Biochemist: The target is a prohead protease from Eubacteriales, possibly just one domain of it: MDIRKLLFKTLNIKPITNLTVDNKVYYLHIPNIPKEGQYVEYEILNEYGEDYGDGREILTTYRIQVDIFSYKAGDKFFELEKEIRKAMLSNGFIKENVFDAYEKETKLYHKAMRFNITL

The starting binder is a nanobody, numbered sequentially along its chain: EVQLVESGGGVVQPGGSLRLSCAASGFTFKDHAMYWYRQAAGIERELIASIFISGLTAYVDSVKGRFTISRDNSENTMYLQMNSLRAEDTGLYYCATRLDTSYTTIPVWGQGTLVTVSS

Backbone model:
Amino acid sequence: MDIRKLLFKTLNIKPITNLTVDNKVYYLHIPNIPKEGQYVEYEILNEYGEDYGDGREILTTYRIQVDIFSYKAGDKFFELEKEIRKAMLSNGFIKENVFDAYEKETKLYHKAMRFNITL
Amino acid sequence: EVQLVESGGGVVQPGGSLRLSCAASGFTFKDHAMYWYRQAAGIERELIASIFISGLTAYVDSVKGRFTISRDNSENTMYLQMNSLRAEDTGLYYCATRLDTSYTTIPVWGQGTLVTVSS
Repeated sequence: MDIRKLLFKTLNIKPITNLTVDNKVYYLHIPNIPKEGQYVEYEILNEYGEDYGDGREILTTYRIQVDIFSYKAGDKFFELEKEIRKAMLSNGFIKENVFDAYEKETKLYHKAMRFNITL
Repeated sequence: EVQLVESGGGVVQPGGSLRLSCAASGFTFKDHAMYWYRQAAGIERELIASIFISGLTAYVDSVKGRFTISRDNSENTMYLQMNSLRAEDTGLYYCATRLDTSYTTIPVWGQGTLVTVSS
């Protein structure tokens, strides 16, 4: 299973991409930071194996972060969070913590959403 | 009412094939990942195959290459094609999904269908 492909297919849907400045989601880093609007990056924070089926199987747990960066913390910012959460949960990801920050150097609001999945 | 109903189990010789079906109702089937679990006597249920909203699939190693999960969203039905069956595949086979709440998911299970692989 390619977890990056699963993540892309989960996040690359119209309810999410329509809320981004260029109608895309990006693995790790957006190539060029836009001057306005909001964008989404996703990454795999770590992965580890777990025994399963009385040791007959080893499954991999992936910890995932999806980041929203936005020049405004308004209705579109919260809607994008809601659509990402809905898409991730519907596709079997388990929600973990959410972390909000404001990055003074870039003047971007940042929401980091964490999930896991075991495959 | 949410229901998952498995069918297609039976008795088969080693090396044989079976096709399981899972009929779903009471929720929007196309919007949820679906799963097959297997339970042998004296063992906890184990996940063996997953099919995601996008159509991507995942398998545990013991069934990879032998079992194929598929779905037909127009019929609200998931399938498991089981080939090259072994005695170790004997058990109750459950279809499953997880239904979203605001911040979590809850598991939903079928009643199971029995597969017996005997020489």

Where do they meet?

Structural biologist: The binder's CDR1 and CDR3 loops lie by a target helix carrying Leu89, Ser90 and Asn91. CDR2 reaches from that helix to target Lys5, Leu6, Lys9 and Leu119, while the framework meets target Tyr52, Arg56 and Glu57. All structures and effects on binding here are computed predictions, not measurements.

Biochemist: Binder Thr105, in CDR3, rests against target Leu89. Briefly, what does Thr105 to Val do to binding?

Structural biologist: It impairs predicted binding, and the variant has no reliable placement on the target. Valine is nearly the same shape as threonine, which suggests that the hydroxyl matters, perhaps for the loop's conformation.

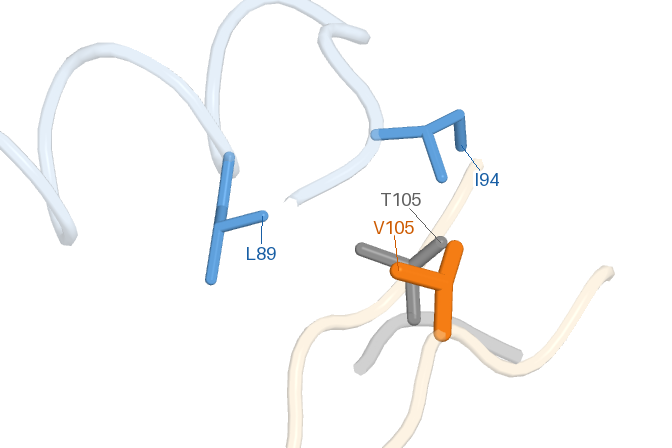
Thr105 to Val overlaid on the earlier pose near target Leu89 and Ile94, with the old side chain gray, the new one orange and target residues blue. Here and below, any dashes link polar atoms that lie close in one sampled model; the text counts only contacts that most of the models share.

Biochemist: Binder Thr57, in CDR2, only grazes target Met1. How would you rate Thr57 to Leu?

Structural biologist: Most likely harmful, according to the prediction. The bound arrangement becomes uncertain, which so marginal a contact does not explain.

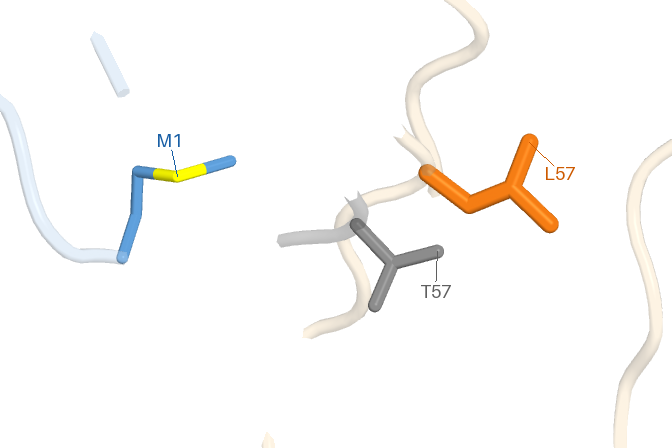
Thr57 to Leu beside target Met1.

Biochemist: Back to the binder threonine against target Leu89. Does Thr105 to Lys bind more tightly or more loosely than the starting design?

Structural biologist: More loosely, as modelled, with no dependable pose. A long, charged side chain may be a poor neighbour for that leucine.

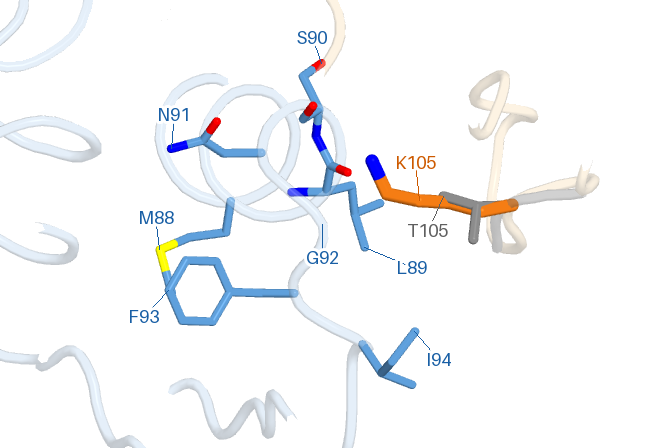
Thr105 to Lys overlaid on the earlier pose, with target Met88 through Ile94.

Biochemist: Binder Asp31, in CDR1, just brushes target Ser90. Would binding be better or worse after Asp31 to Asn?

Structural biologist: Worse, the prediction says, and the docking is unresolved. The mutation removes a negative charge at similar size, but the contacts do not show why that matters.

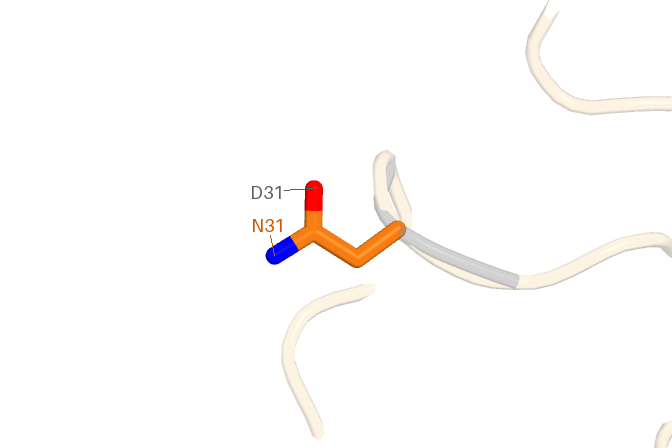
Asp31 to Asn, with no target residue close enough to be drawn.

Biochemist: Binder His32 also makes only glancing contact with target Ser90. Is the His32 to Tyr variant a poorer binder than the start?

Structural biologist: No, it is predicted to be far better, and becomes the best design so far. Tyr32 settles against target Ser90, although binder Asp100 loses its hydrogen bond to that serine. The larger ring probably covers helix surface that histidine scarcely reaches.

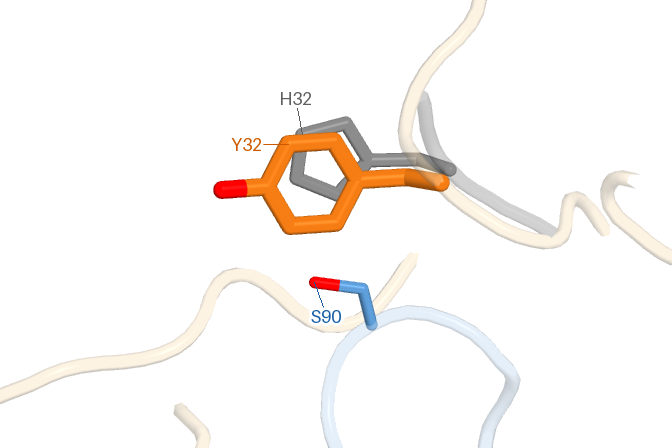
His32 to Tyr beside target Ser90.

Biochemist: With Tyr32 kept, binder Asp100 in CDR3 lies against target Leu89. How does Asp100 to Val alter recognition?

Structural biologist: Predicted recognition improves greatly, and Val100 is carried forward too. It contacts both target Leu89 and Ser90, and binder Arg98 gains a hydrogen bond to the backbone of target Gly92. A carboxylate is costly to shield from water beside a leucine, so a small hydrophobic group plausibly fits better.

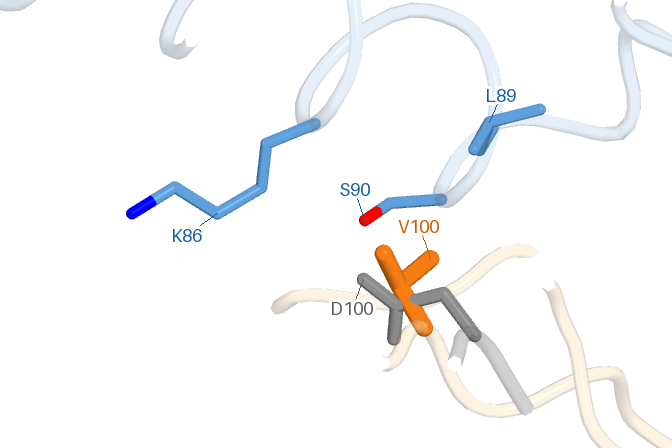
Asp100 to Val with target Lys86, Leu89 and Ser90.

Biochemist: Binder Phe52, in CDR2, now sits among target Met1, Leu6, Asn91, Ile117 and Leu119. In brief, the effect of Phe52 to Arg?

Structural biologist: It severely impairs computed binding, and no convincing complex emerges. This patch is mostly hydrophobic and probably offers little compensation for burying a charge.

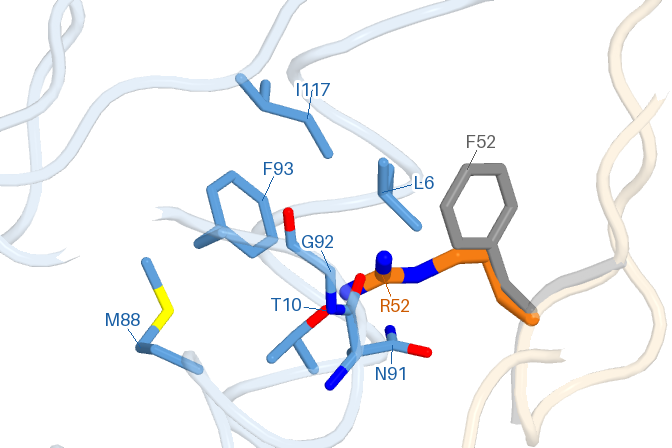
Phe52 to Arg overlaid on the earlier pose, with target residues including Leu6, Asn91 and Ile117.

Biochemist: Binder Leu56, also in CDR2, lies against target Lys5, Leu6 and Lys9. How do you rate Leu56 to Tyr?

Structural biologist: Very harmful, in the prediction, and the binder cannot be placed with confidence. Leucine suits the target leucine and the hydrocarbon stems of the lysines, where a rigid phenol ring may be too bulky.

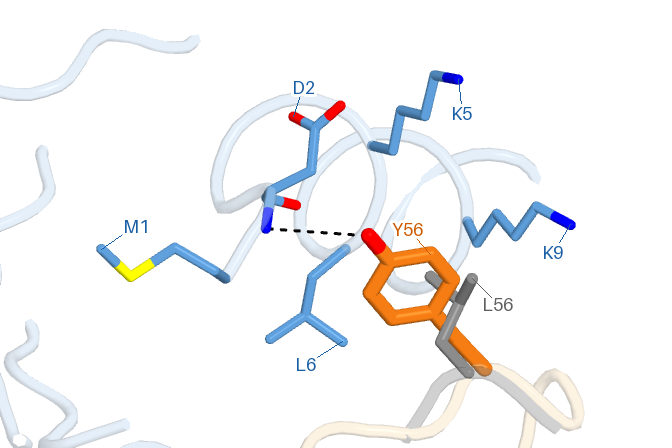
Leu56 to Tyr with target Met1, Asp2, Lys5, Leu6 and Lys9.

Biochemist: Binder Thr105 still touches target Leu89. Is Thr105 to Arg tighter or looser than the best design so far?

Structural biologist: It is expected to be much looser, and its pose is unsettled. Length and charge may contribute, but since valine also does worse, the position seems to favor threonine's combination of small size and a hydroxyl.

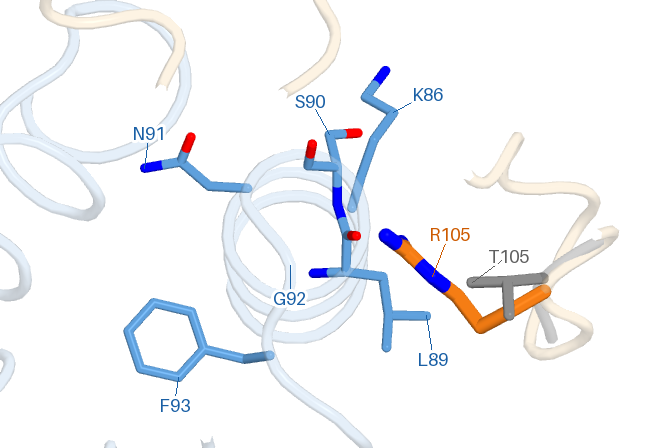
Thr105 to Arg overlaid on the earlier pose, with target Lys86 and Leu89 through Phe93.

Biochemist: Binder Val100 contacts target Leu89 and Ser90. Better or worse after Val100 to Tyr?

Structural biologist: Far worse, as modelled. There is no trustworthy pose to inspect, but the space beside the helix may be too small for an aromatic ring.

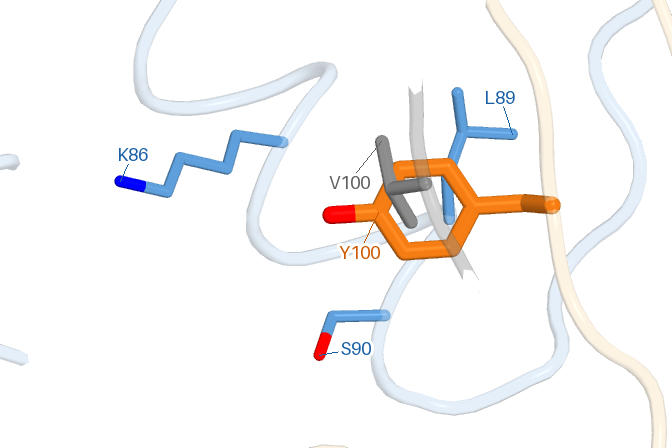
Val100 to Tyr with target Lys86, Leu89 and Ser90.

Biochemist: Binder Tyr103, in CDR3, leans on target Arg85 at this stage. Does Tyr103 to Ser make a poorer binder?

Structural biologist: No, a better one by prediction, so Ser103 joins Tyr32 and Val100 in the best design so far. Serine keeps the contact with target Arg85, while binder Ser102 loses a backbone hydrogen bond to that arginine. The contacts do not explain the gain, though a smaller residue might let the loop sit more easily.

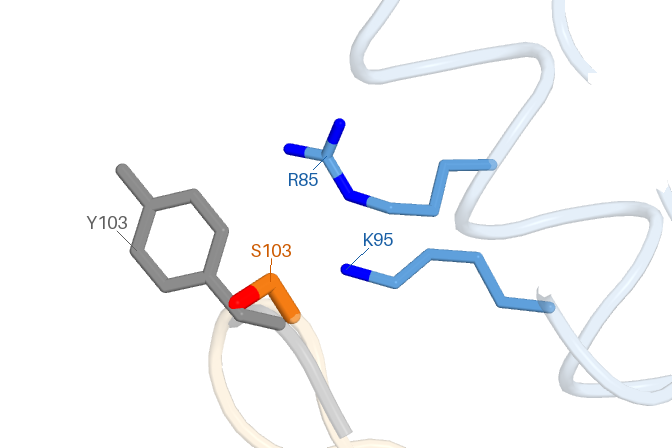
Tyr103 to Ser with target Arg85 and Lys95.

Biochemist: In that design, binder Val100 remains against target Leu89 and Ser90. How does Val100 to Ile change recognition?

Structural biologist: Computed recognition worsens. Isoleucine keeps both contacts and also reaches target Lys86, so touching more residues is no guarantee of improvement. Together with the tyrosine variant, this suggests limited room for anything larger than valine.

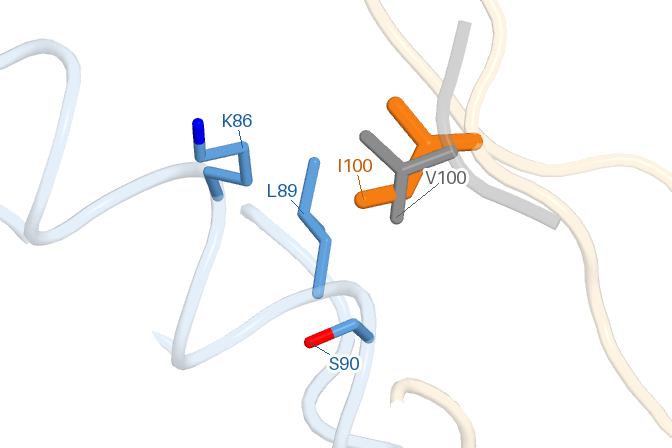
Val100 to Ile with target Lys86, Leu89 and Ser90.

Biochemist: Binder Phe52 now nestles among target Leu6, Asn91, Ile117 and Leu119. Briefly, Phe52 to Ile?

Structural biologist: It greatly impairs predicted binding and leaves the docking in doubt. Hydrophobicity alone seems insufficient, since a short, branched side chain lacks the ring's reach and flat face.

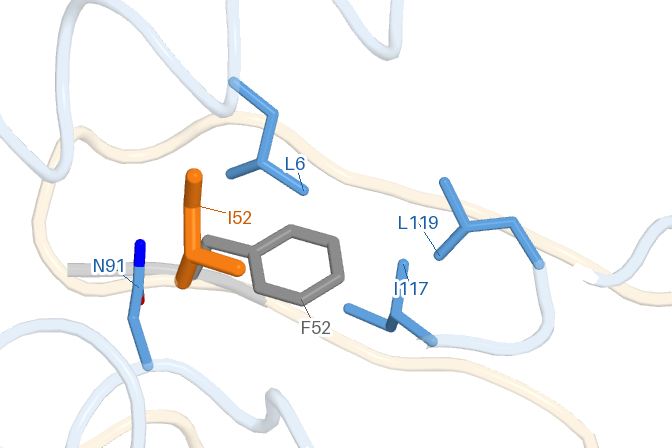
Phe52 to Ile overlaid on the earlier pose, with target Leu6, Asn91, Ile117 and Leu119.

Biochemist: Binder Arg98, in CDR3, hydrogen bonds to the backbone of target Gly92. Your rating for Arg98 to Leu?

Structural biologist: Harmful, most likely, going by the model. Leu98 makes no consistent target contact, and binder Phe52 loses touch with target Ile117. A leucine side chain cannot donate the hydrogen bond, which may help seat the neighbouring interface as well.

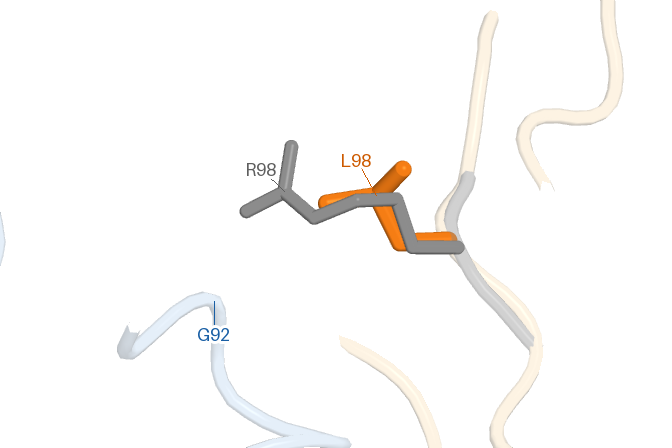
Arg98 to Leu beside target Gly92.

Biochemist: Binder Asp31 still only skims target Ser90. Does Asp31 to Ser tighten or loosen binding?

Structural biologist: Neither; it is predicted to bind about as well, and Asp31 stays. Serine makes the same faint contact. The charge appears dispensable in this design, so its loss is a doubtful explanation for the earlier asparagine result.

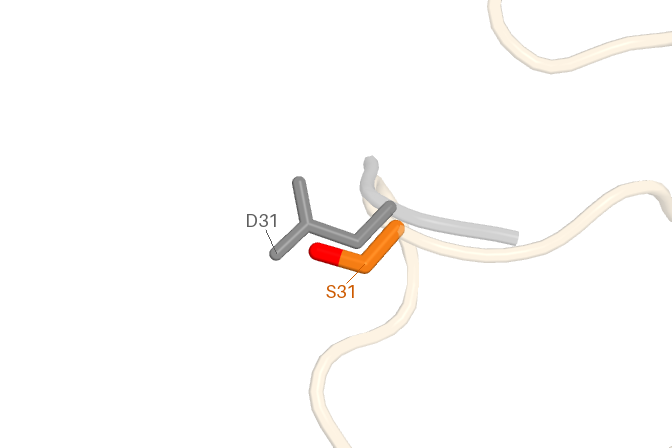
Asp31 to Ser, with no target residue near enough to be drawn.

Biochemist: Return to the binder's ring among target Leu6, Asn91, Ile117 and Leu119. Would Phe52 to Met bind better or worse?

Structural biologist: Much worse, the calculation indicates, without a well-defined complex. Methionine is hydrophobic and fairly large, but its flexible chain probably cannot fill the space as a ring does.

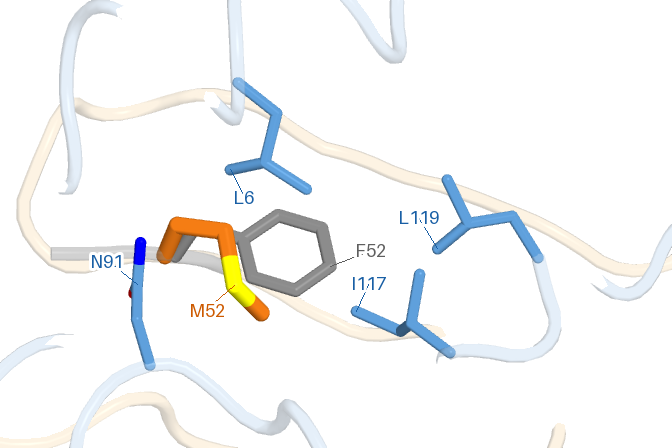
Phe52 to Met overlaid on the earlier pose, with target Leu6, Asn91, Ile117 and Leu119.

Biochemist: At that same patch, is Phe52 to Gly a poorer binder than the best design so far?

Structural biologist: Yes, far poorer in the prediction, and its position on the target is uncertain. Removing the side chain presumably leaves the hydrophobic patch uncovered and may make CDR2 more flexible.

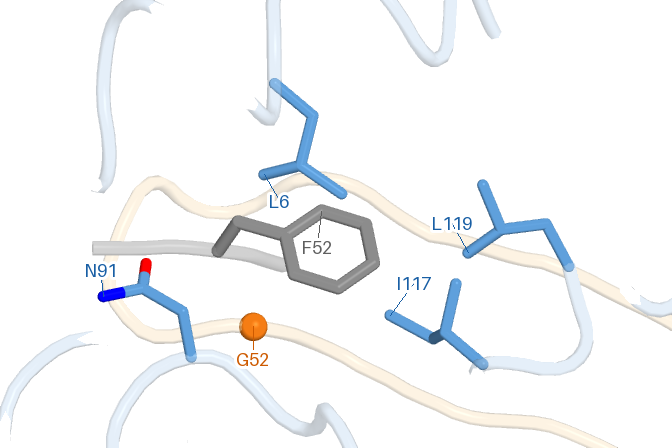
Phe52 to Gly with target Leu6, Asn91, Ile117 and Leu119.

Biochemist: Binder Leu56 still meets target Lys5, Leu6 and Lys9. How does Leu56 to Tyr affect recognition now that the binder carries Ser103?

Structural biologist: Modelled recognition again worsens sharply, with no reliable pose. The change in CDR3 apparently does nothing to accommodate the ring in CDR2.

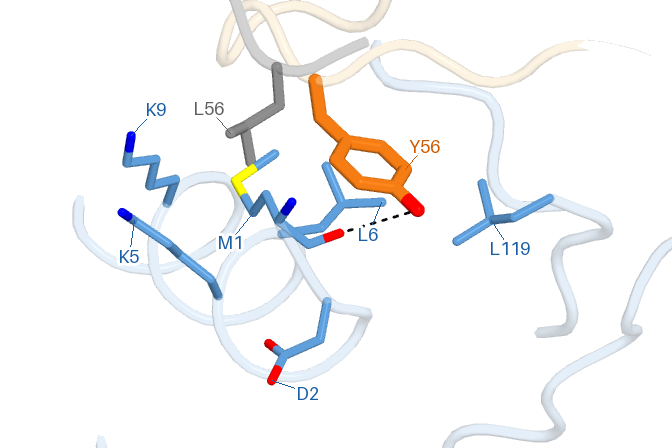
Leu56 to Tyr with target residues including Lys5, Leu6, Lys9 and Leu119.

Biochemist: And briefly, Phe52 to Tyr, where the binder meets target Leu6, Asn91, Ile117 and Leu119?

Structural biologist: It strongly impairs predicted binding. The new ring keeps target Leu6, Asn91 and Leu119 but trades Ile117 for Met1, and binder Leu56 loses contact with target Lys9. The added hydroxyl probably fits poorly in the hydrophobic patch and shifts the loop.

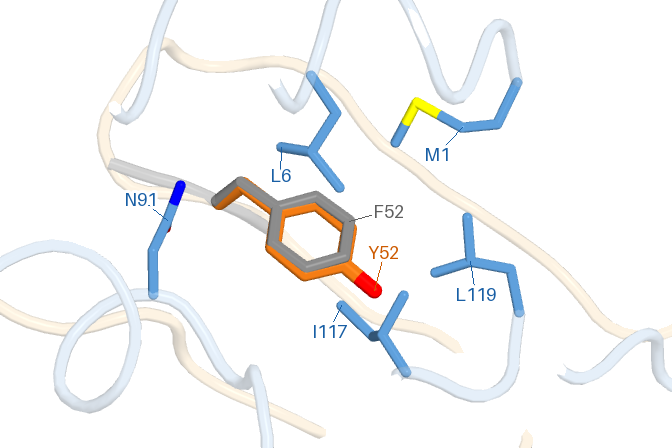
Phe52 to Tyr with target Met1, Leu6, Asn91, Ile117 and Leu119.

Biochemist: Which design ranks best overall?

Structural biologist: The one combining His32 to Tyr, Asp100 to Val and Tyr103 to Ser. Its interface is confidently modelled, and it is predicted to bind far better than the start: EVQLVESGGGVVQPGGSLRLSCAASGFTFKDYAMYWYRQAAGIERELIASIFISGLTAYVDSVKGRFTISRDNSENTMYLQMNSLRAEDTGLYYCATRLVTSSTTIPVWGQGTLVTVSS

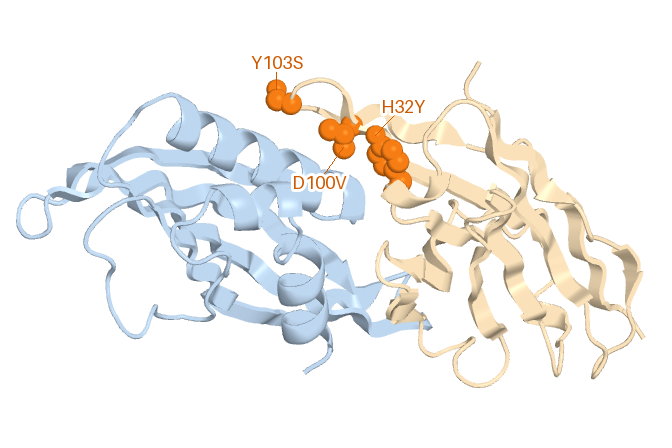
The whole final complex, with the target pale blue, the binder pale orange and the side chains that differ from the start as orange spheres.

Biochemist: So what does this target want from a binder?

Structural biologist: The predictions favor closely fitted side chains in two adjoining areas. In CDR2, they favor Phe52 against target Leu6, Asn91, Ile117 and Leu119, and Leu56 against target Lys5, Leu6 and Lys9. Around the helix bearing target Leu89 and Ser90, they favor the binder's aromatic Tyr32, compact hydrophobic Val100 and small, hydroxyl-bearing Ser103 and Thr105, with Arg98 donating a hydrogen bond to the backbone of target Gly92.

Other modelled contacts are present in both the starting and final designs, though no variant tests them. Binder Ala33 and Ile53 make backbone hydrogen bonds with target Ser90 and Asn91, respectively. In the framework, binder Glu46 forms a salt bridge with target Arg56, binder Leu47 meets target Tyr52, and binder Val60 through Ser62 meet target Glu57.

The predictions argue against replacing binder Phe52, even with tyrosine or the hydrophobic isoleucine and methionine. They also disfavor tyrosine at binder position 56, aspartate or extra bulk at 100, valine or a long positive side chain at 105, and leucine at 98. Even at the rim, where serine is tolerated at binder position 31, they favor avoiding asparagine there and leucine at 57.